Antibody replacements against PqqD

The target is pyrroloquinoline quinone biosynthesis protein PqqD from Paracoccus sanguinis.

Target sequence: MVPYLPRGVRLAADPVRDLRVLQAPERALQLDPVGEAILTSLDGRTLDEIVAELAARYDAPEAVILSDVAGFLDDLIARRMVFVRSA

Starting antibody Fv, with heavy (HC) and light (LC) chains each numbered sequentially: VH: QVQLVQSGAEVKETGESLNISCKVSGNSLSNGFISWVRQMPGNGLEWMGRILPADSIINYRPSFQGHVTISADKSTSTAYLQWRSLKASDTAMYYCARSRRLLPLSTLGGGYLDIWGQGTMVTVSS VL: EIVMTQSPLTLPVTPGAPASISCRSSQSLLGLTGVNYLDWYLQKPGQSPQLLIYLGSNRYSGVPDRFSGSGSGTDFTLKISRVEAEDVGVYYCMQSYRGFDFGQGTRLEIK

Here is the predicted structure of the unmutated complex.
């Protein structure tokens, strides 16, 4: 399964507050560095591939990465800010 | 190596207050939730609630809300489970357990318990 | 609150034989990412619980490969391919999708 940002949703900066956000047509969500890293990884990779890369990047157990990534993406999918397609 | 070390066994009477502790050694409290799990004599496991000390996020199972208080002290890397007034039905083994996080989370889902304390036996007599 | 139902409640097994424990949830534990929010724990006699399987089928670090988790949605299974004496204890499933609820436990015994 491949998560992706739908049309009209993108990573952006809030130059006034010097913040990183996930920008959608009618709202924006402020991102912490790990949230931004997850969303930056939505580049055609599967969930398993994203987990493996982030585990290496953060020198963290895959168990922790999988739990955080799945929970974060499940929430955004429910908000229609992330979509999924078949690999 | 992270360890969760709990305070010692308690023998109390109905109506007394109690505070039991769970100290995180070898690491900071800031990187995950600390959950409390009850095991009544001869029974299974029951999740009571959790705290994310970094963001002061506390979640309770509704049946425990108002009966116990979950808190933490970052300066001592210690989580607490507190009763204002104990009942005989509070007799049980109490475990603390950790789920590590990278996100300082407001997100839902997940949180398997990978490291457990040794347990604190609480006996409440009338 | 999600009701978690385990079967059997007691499982006597001959050493070296396989074992299988079922866990059913009253609601689907399948997230939109395709992850199942179901974990398995073992509590050996006189010990604290320990994590075996996280998020459906992932074996936790240090857990022998004779343990495997499978299933999806509402129906999950923990399998032990060859039971050893050290596997004695009570096995719990736990959902972590919406809140946290344990199954009632399955006591594995050597007969």
């Amino acid at each position: 399964m491949v998560p992706y940002l739908p049309r009209g949703v993108r990573l952006a900066a809030d130059p006034v507050r010097d913040l990183r956000v996930l920008q959608a047509p009618e709202r924006a969500l402020q991102l912490d560095p790990v949230g931004e890293a997850i969303l930056t990884s939505l580049d055609g990779r599967t969930l398993d591939e994203i987990v493996a890369e982030l585990a290496a990047r953060y020198d963290a157990p895959e168990a922790v990465i999988l739990s955080d990534v799945a929970g974060f993406l499940d929430d955004l999918i429910a908000r229609r800010m992330v979509f999924v397609r078949s690999a | 190596q992270v360890q969760l070390v709990q305070s010692g066994a308690e023998v109390k009477e109905t109506g007394e207050s109690l505070n039991i502790s769970c100290k995180v050694s070898g690491n900071s409290l800031s990187n995950g939730f600390i959950s409390w799990v009850r095991q009544m004599p001869g029974n299974g496991l029951e999740w009571m609630g959790r705290i994310l000390p970094a963001d002061s996020i506390i979640n309770y199972r509704p049946s425990f809300q108002g009966h116990v208080t979950i808190s933490a002290d970052k300066s001592t890397s210690t989580a607490y489970l507190q009763w204002r007034s104990l009942k005989a039905s509070d007799t049980a083994m109490y475990y603390c357990a950790r789920s590590r996080r990278l996100l300082p989370l407001s997100t839902l889902g997940g949180g398997y318990l990978d490291i457990w304390g040794q347990g604190t036996m609480v006996t409440v007599s009338s | 609150e999600i009701v978690m139902t385990q079967s059997p409640l007691t499982l006597p097994v001959t050493p070296g034989a396989p074992a299988s424990i079922s866990c059913r949830s009253s609601q689907s534990l399948l997230g939109l990412t395709g992850v199942n929010y179901l974990d398995w724990y073992l509590q050996k006699p006189g010990q604290s619980p320990q994590l075996l399987i996280y998020l459906g089928s992932n074996r936790y670090s240090g857990v022998p490969d004779r343990f495997s988790g499978s299933g999806s949605g509402t129906d999950f299974t923990l399998k032990i391919s060859r039971v050893e004496a050290e596997d004695v204890g009570v096995y719990y499933c736990m959902q972590s999708y919406r809140g946290f609820d344990f199954g009632q436990g399955t006591r594995l015994e050597i007969k």

All structures and binding outcomes here are computed predictions, and none is measured in an assay.

1. Is it true, as my colleague thinks, that HC Arg100Tyr binds more poorly than the running best, the starting design? No, predicted binding is comparable, and the replacement is not kept. Tyrosine rests against target Val64 just as arginine does, though HC Leu102 loses touch with target Ile65. This hydrophobic contact apparently needs no positive charge.

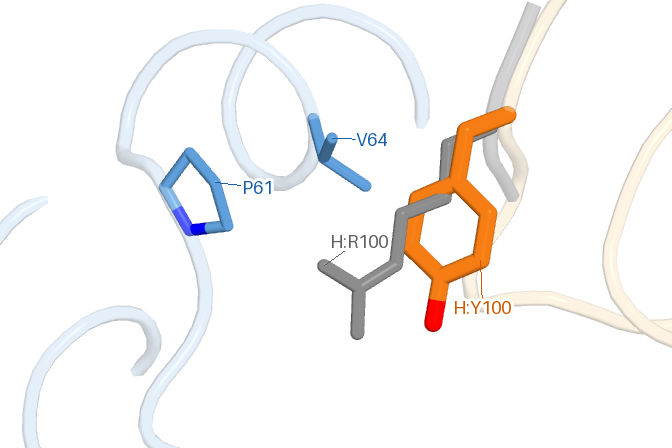
HC Arg100Tyr beside target Pro61 and Val64, with the old side chain gray, the new one orange and target residues blue. Here and below, any dashes link polar atoms that lie close in one sampled model; the text follows the consensus of the predictions, so the two can differ.

2. After HC Leu103Val + LC Thr33Tyr, does the antibody attach better? No, it is predicted to attach far less well. In the running best, HC Leu103 lies against target Val34, Asp68 and Phe72, while LC Thr33 touches target Leu73 and hydrogen-bonds to Asp74. The mutant cannot be placed reliably. Valine may be too short or tyrosine too bulky, but the pair does not separate these explanations.

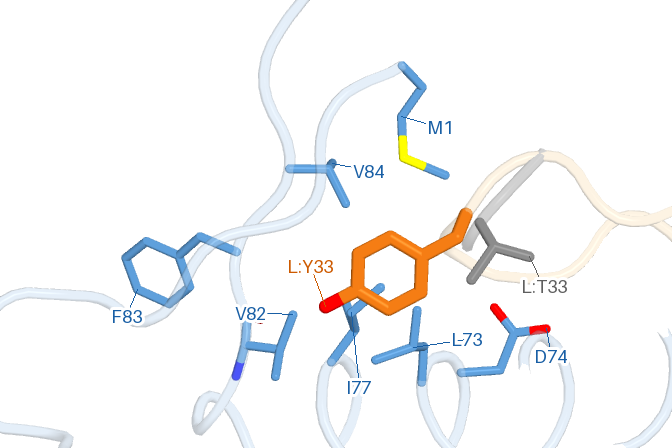
LC Thr33Tyr, laid onto the earlier pose, near target Leu73, Asp74 and Ile77.

3. I'm deciding whether to order HC Arg100Ser. Does it bind better or worse than the running best? Worse; predicted binding drops, and the pose becomes uncertain. Arginine and tyrosine both reach target Val64, so small, polar serine probably offers too little surface to cover it.

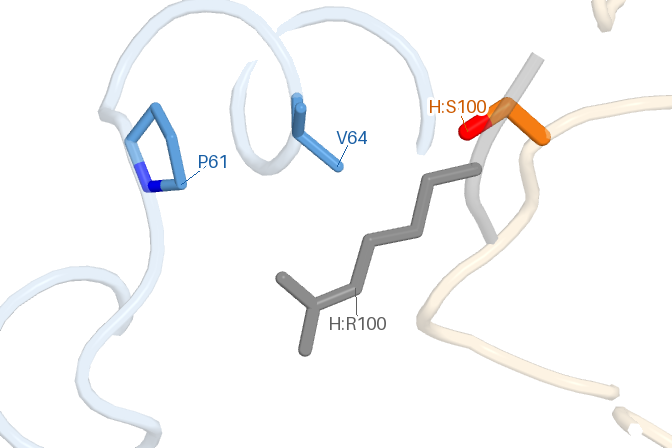
HC Arg100Ser with target Pro61 and Val64.

4. Is HC Tyr112Val + LC Gly34Val a better binder, a worse one or equivalent? Equivalent in the prediction, so the running best stays. HC Tyr112 hydrogen-bonds to the backbone of target Ala63 and Val64 and touches Ala63 and Ser67; valine keeps only the Ala63 contact. LC Gly34 grazes target Met1, whereas its replacement has no consistent partner. HC Leu103 lets go of target Asp68, but LC Tyr54 and LC Tyr60 gain contacts with target Glu62 and Ala63, respectively, which may compensate.

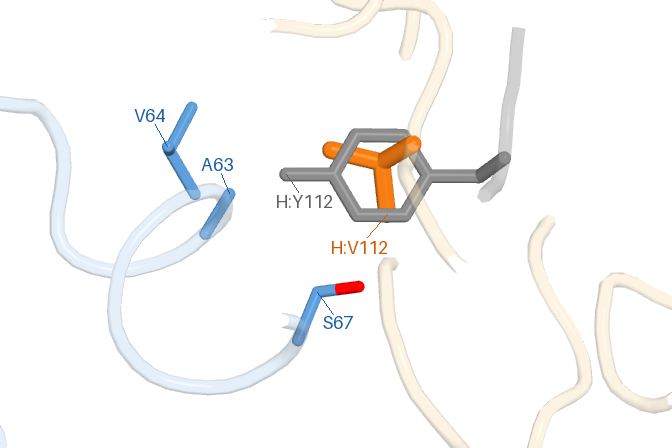
HC Tyr112Val with target Ala63, Val64 and Ser67.

5. Does HC Arg101Asn outperform the running best? No, it is predicted to underperform by a wide margin. The arginine, in the third HC binding loop, forms a salt bridge with target Asp68. Asparagine is shorter and neutral, so it cannot supply that charge pairing, which may be why no dependable pose emerges.

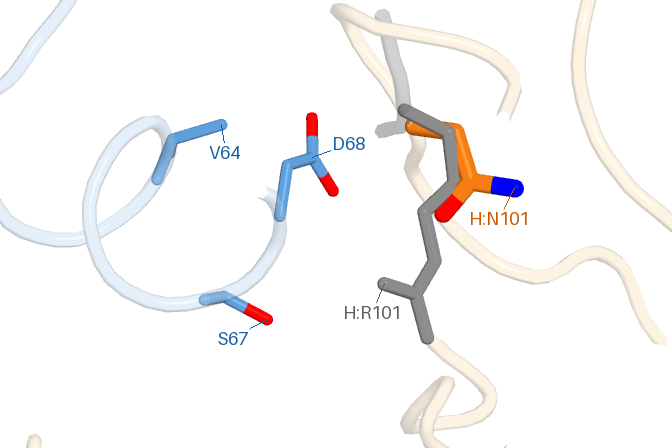
HC Arg101Asn with target Val64, Ser67 and Asp68.

6. Which better describes HC Tyr112Glu, stronger or weaker than the running best? Weaker, by prediction, with no settled pose. The mutant with valine here loses tyrosine's hydrogen bonds at little cost, so their loss seems an incomplete explanation. Glutamate's negative charge may be unwelcome against target Ala63 and Val64, on a helix that also carries acidic residues.

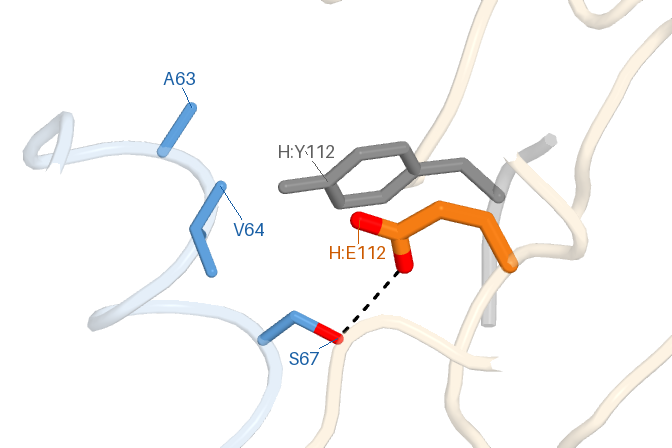
HC Tyr112Glu with target Ala63, Val64 and Ser67.

7. Is my colleague right that HC Arg101Gln + LC Val35Phe binds more poorly than the running best? Yes, the prediction agrees. Glutamine only brushes target Asp68, where arginine makes a salt bridge. Phenylalanine extends valine's contact with target Ala70 to Leu66 and Ser67. The pose also shifts: HC Leu103 leaves target Phe72 and gains Tyr58 and Ile65, while HC Pro104 moves from target Asp32 to Val34. Either replacement could be responsible for the decline.

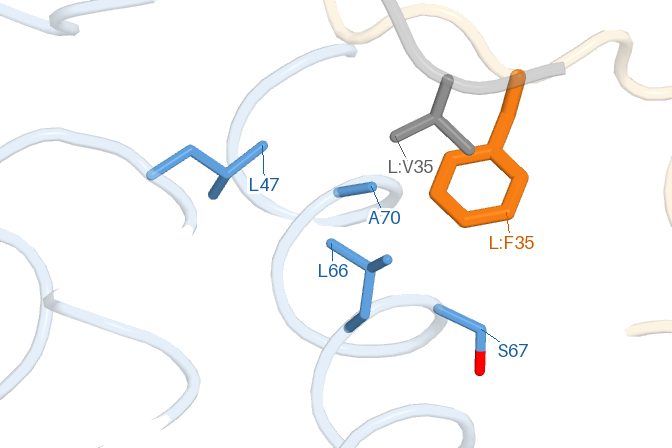
LC Val35Phe with target Leu66, Ser67 and Ala70.

8. Could you say whether the antibody attaches better after LC Thr33Asp? No, predicted attachment is much poorer, and the mutant has no reliable placement. Threonine hydrogen-bonds to target Asp74 through both backbone and side chain, and touches Leu73. Aspartate would replace a hydroxyl donor with a negative charge facing another negative charge, a likely source of repulsion.

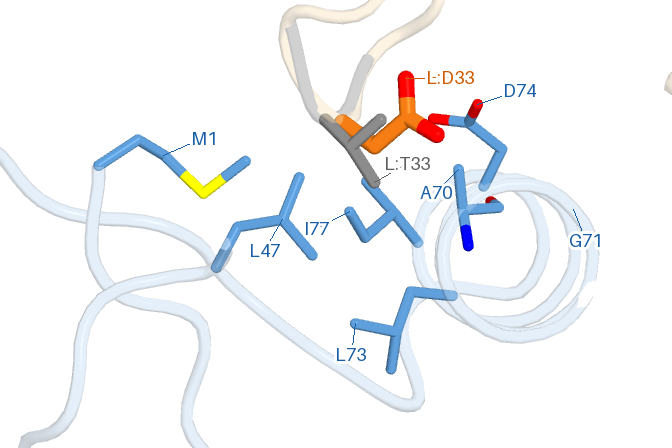
LC Thr33Asp, laid onto the earlier pose, near target Leu73, Asp74 and Ile77.

9. If I order LC Leu55Pro, should I expect better or worse binding? Neither; it is modelled as about the same, and is not carried forward. Leucine covers target Leu66 and Ser67, while proline merely skims Ser67. LC Thr33, LC Val35 and LC Tyr37 gain contacts along the same target helix, perhaps offsetting losses at HC Arg100 and HC Leu102. The HC Arg101 salt bridge to target Asp68 also disappears, so that bridge is not essential in every pose.

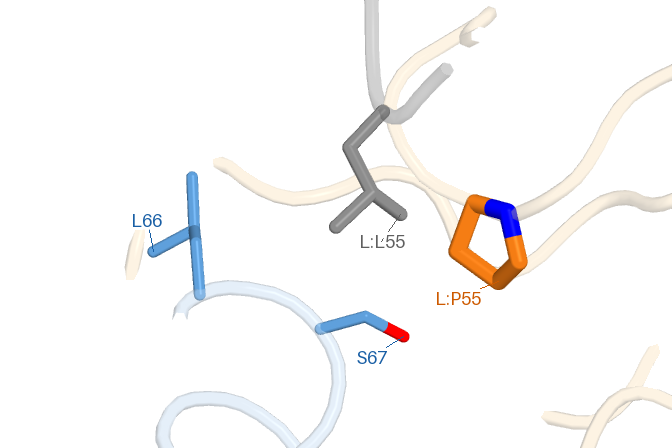
LC Leu55Pro with target Leu66 and Ser67.

10. How does HC Arg100Val + HC Leu103Lys rate: better, worse or equivalent? Far worse in the prediction, with no trustworthy pose. Valine may fall short of target Val64, as serine seems to. Lysine puts a charge where leucine meets hydrophobic target Val34 and Phe72, and nearby Asp68 may not make up for that. Neither replacement can be blamed individually.

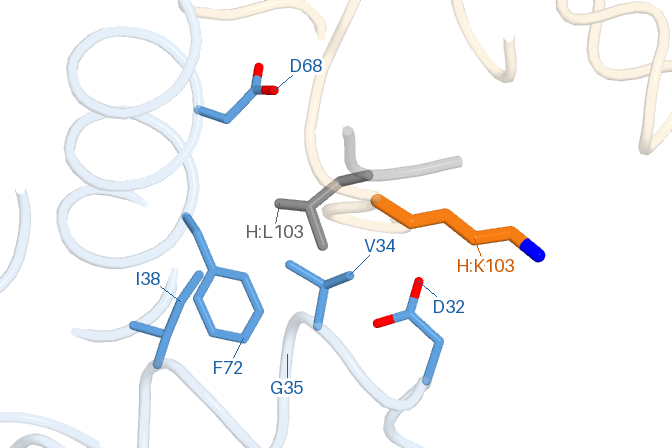
HC Leu103Lys with target Val34, Asp68 and Phe72.

11. Does HC Arg101Tyr outperform the running best? No, its predicted binding is far weaker, and its position on the target is unresolved. Tyrosine is large but cannot form arginine's salt bridge with target Asp68. Every mutant with a neutral residue here fares worse, suggesting that arginine's charge or shape matters, even if the bridge itself comes and goes.

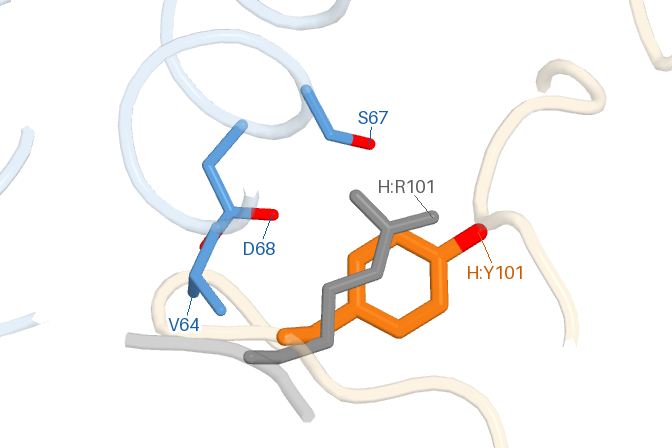
HC Arg101Tyr with target Val64, Ser67 and Asp68.

12. Is HC Pro104Gly + HC Leu105Arg a stronger binder than the running best, or a weaker one? A stronger one by prediction, and it becomes the running best. Proline simply touches target Asp32; glycine, more flexible and with a free backbone NH, hydrogen-bonds to it. Leucine has no consistent partner, whereas arginine lies against target Leu29 and Phe72 and hydrogen-bonds to the Gln30 backbone. HC Thr107 also gains target Gly71 and Asp75, and the HC Leu108 backbone bonds to Asp75, although HC Leu102 loses target Ile65. The loop appears to grip more widely, with credit belonging to the pair.

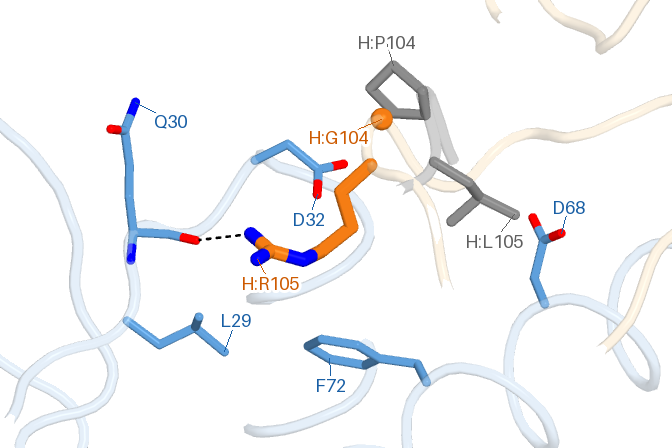
HC Pro104Gly + HC Leu105Arg with target Leu29, Gln30, Asp32 and Phe72.

13. Is it true that LC Thr33Tyr, made on this new running best, binds more poorly? Yes, far more poorly in the prediction, and no firm pose is found. The ring probably cannot fit where threonine nestles against target Leu73 and bonds to Asp74. This replacement is damaging alone, so it could account for mutant 2, leaving the effect of HC Leu103Val unknown.

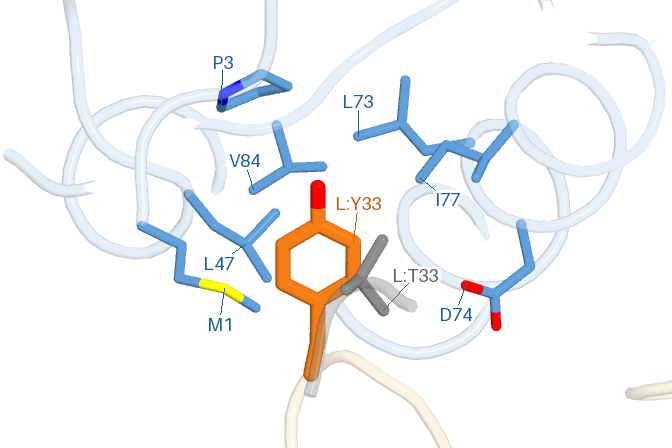
LC Thr33Tyr with target Leu73, Asp74 and Ile77.

14. Does the antibody attach better after LC Leu32Asn? Yes, it is predicted to attach better, and the replacement is kept. Asparagine, like leucine, touches target Ile77 and makes a backbone hydrogen bond to Asp74, while HC Thr107 loses its contact with target Asp75. These contacts do not explain the gain, though a polar amide may suit the acidic surroundings.

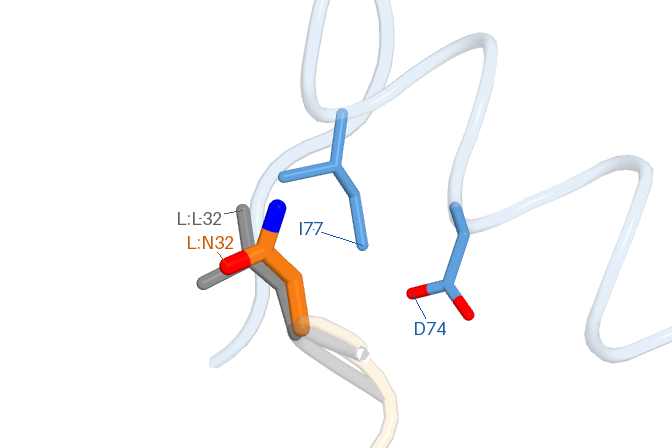
LC Leu32Asn with target Asp74 and Ile77.

15. I'm considering HC Arg105Lys. Does it bind better or worse than the running best? Worse; computed binding drops, so arginine stays. Arginine engages target Leu29, Phe72 and the Gln30 backbone despite sitting near the like charge of target Arg79. Lysine loses those contacts and only grazes target Asp32, and HC Thr107 comes away from target Gly71 and Phe72. Since both are positive, arginine's flat, hydrogen-bonding guanidinium group probably matters more than charge alone.

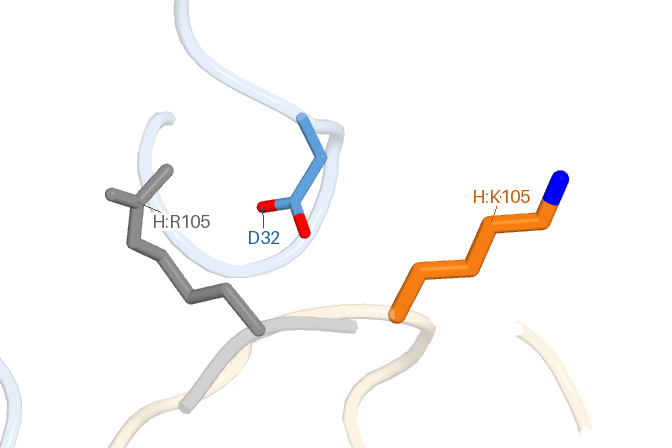
HC Arg105Lys near target Asp32, with the earlier binder laid onto the new pose.

16. Is HC Leu108Thr better, worse or equivalent? Better in the prediction, and it becomes the running best. Leucine leans on target Asp75 and bonds to it through the backbone. Threonine keeps that bond and adds a side-chain hydrogen bond, although HC Leu102 loses target Val34. A hydroxyl plausibly suits this carboxylate better than a hydrocarbon does.

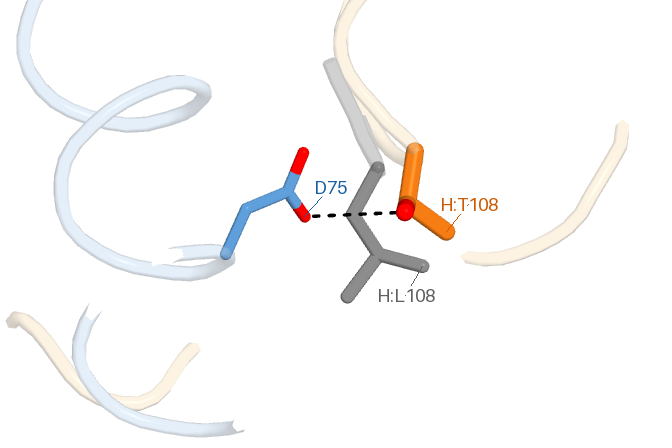
HC Leu108Thr with target Asp75.

The best design overall carries HC Pro104Gly + HC Leu105Arg + HC Leu108Thr + LC Leu32Asn. It is predicted to bind far better than the start, with a confidently modelled interface.

Final sequence: VH: QVQLVQSGAEVKETGESLNISCKVSGNSLSNGFISWVRQMPGNGLEWMGRILPADSIINYRPSFQGHVTISADKSTSTAYLQWRSLKASDTAMYYCARSRRLLGRSTTGGGYLDIWGQGTMVTVSS VL: EIVMTQSPLTLPVTPGAPASISCRSSQSLLGNTGVNYLDWYLQKPGQSPQLLIYLGSNRYSGVPDRFSGSGSGTDFTLKISRVEAEDVGVYYCMQSYRGFDFGQGTRLEIK

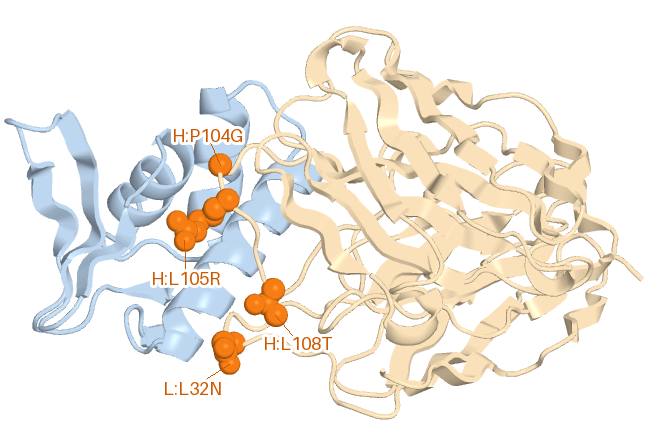
The whole final complex, with the target pale blue, the antibody pale orange and side chains that differ from the start as orange spheres.

So what does this target want? The predictions favor hydrogen-bond donors facing its aspartates. LC Asn32, LC Thr33 and LC Tyr37 meet target Asp74, and HC Thr108 meets target Asp75. The backbones of HC Leu102 and HC Leu103 bond to target Asp68, and that of HC Gly104 to target Asp32.

They also favor arginine at HC 105, spanning target Leu29, Gln30 and Phe72, and at HC 101, although its salt bridge is not a steady feature of the final model. HC Leu103 covers target Val34 and Phe72 and seems worth keeping, though it is never replaced alone. HC 100 appears to need a long or large side chain against target Val64. HC 112 accepts tyrosine or, in a paired mutant, valine, and LC 55 tolerates proline.

The predictions argue against a bulky or acidic residue at LC 33, glutamate at HC 112, serine at HC 100, the neutral replacements tried at HC 101, and lysine as a stand-in for arginine at HC 105.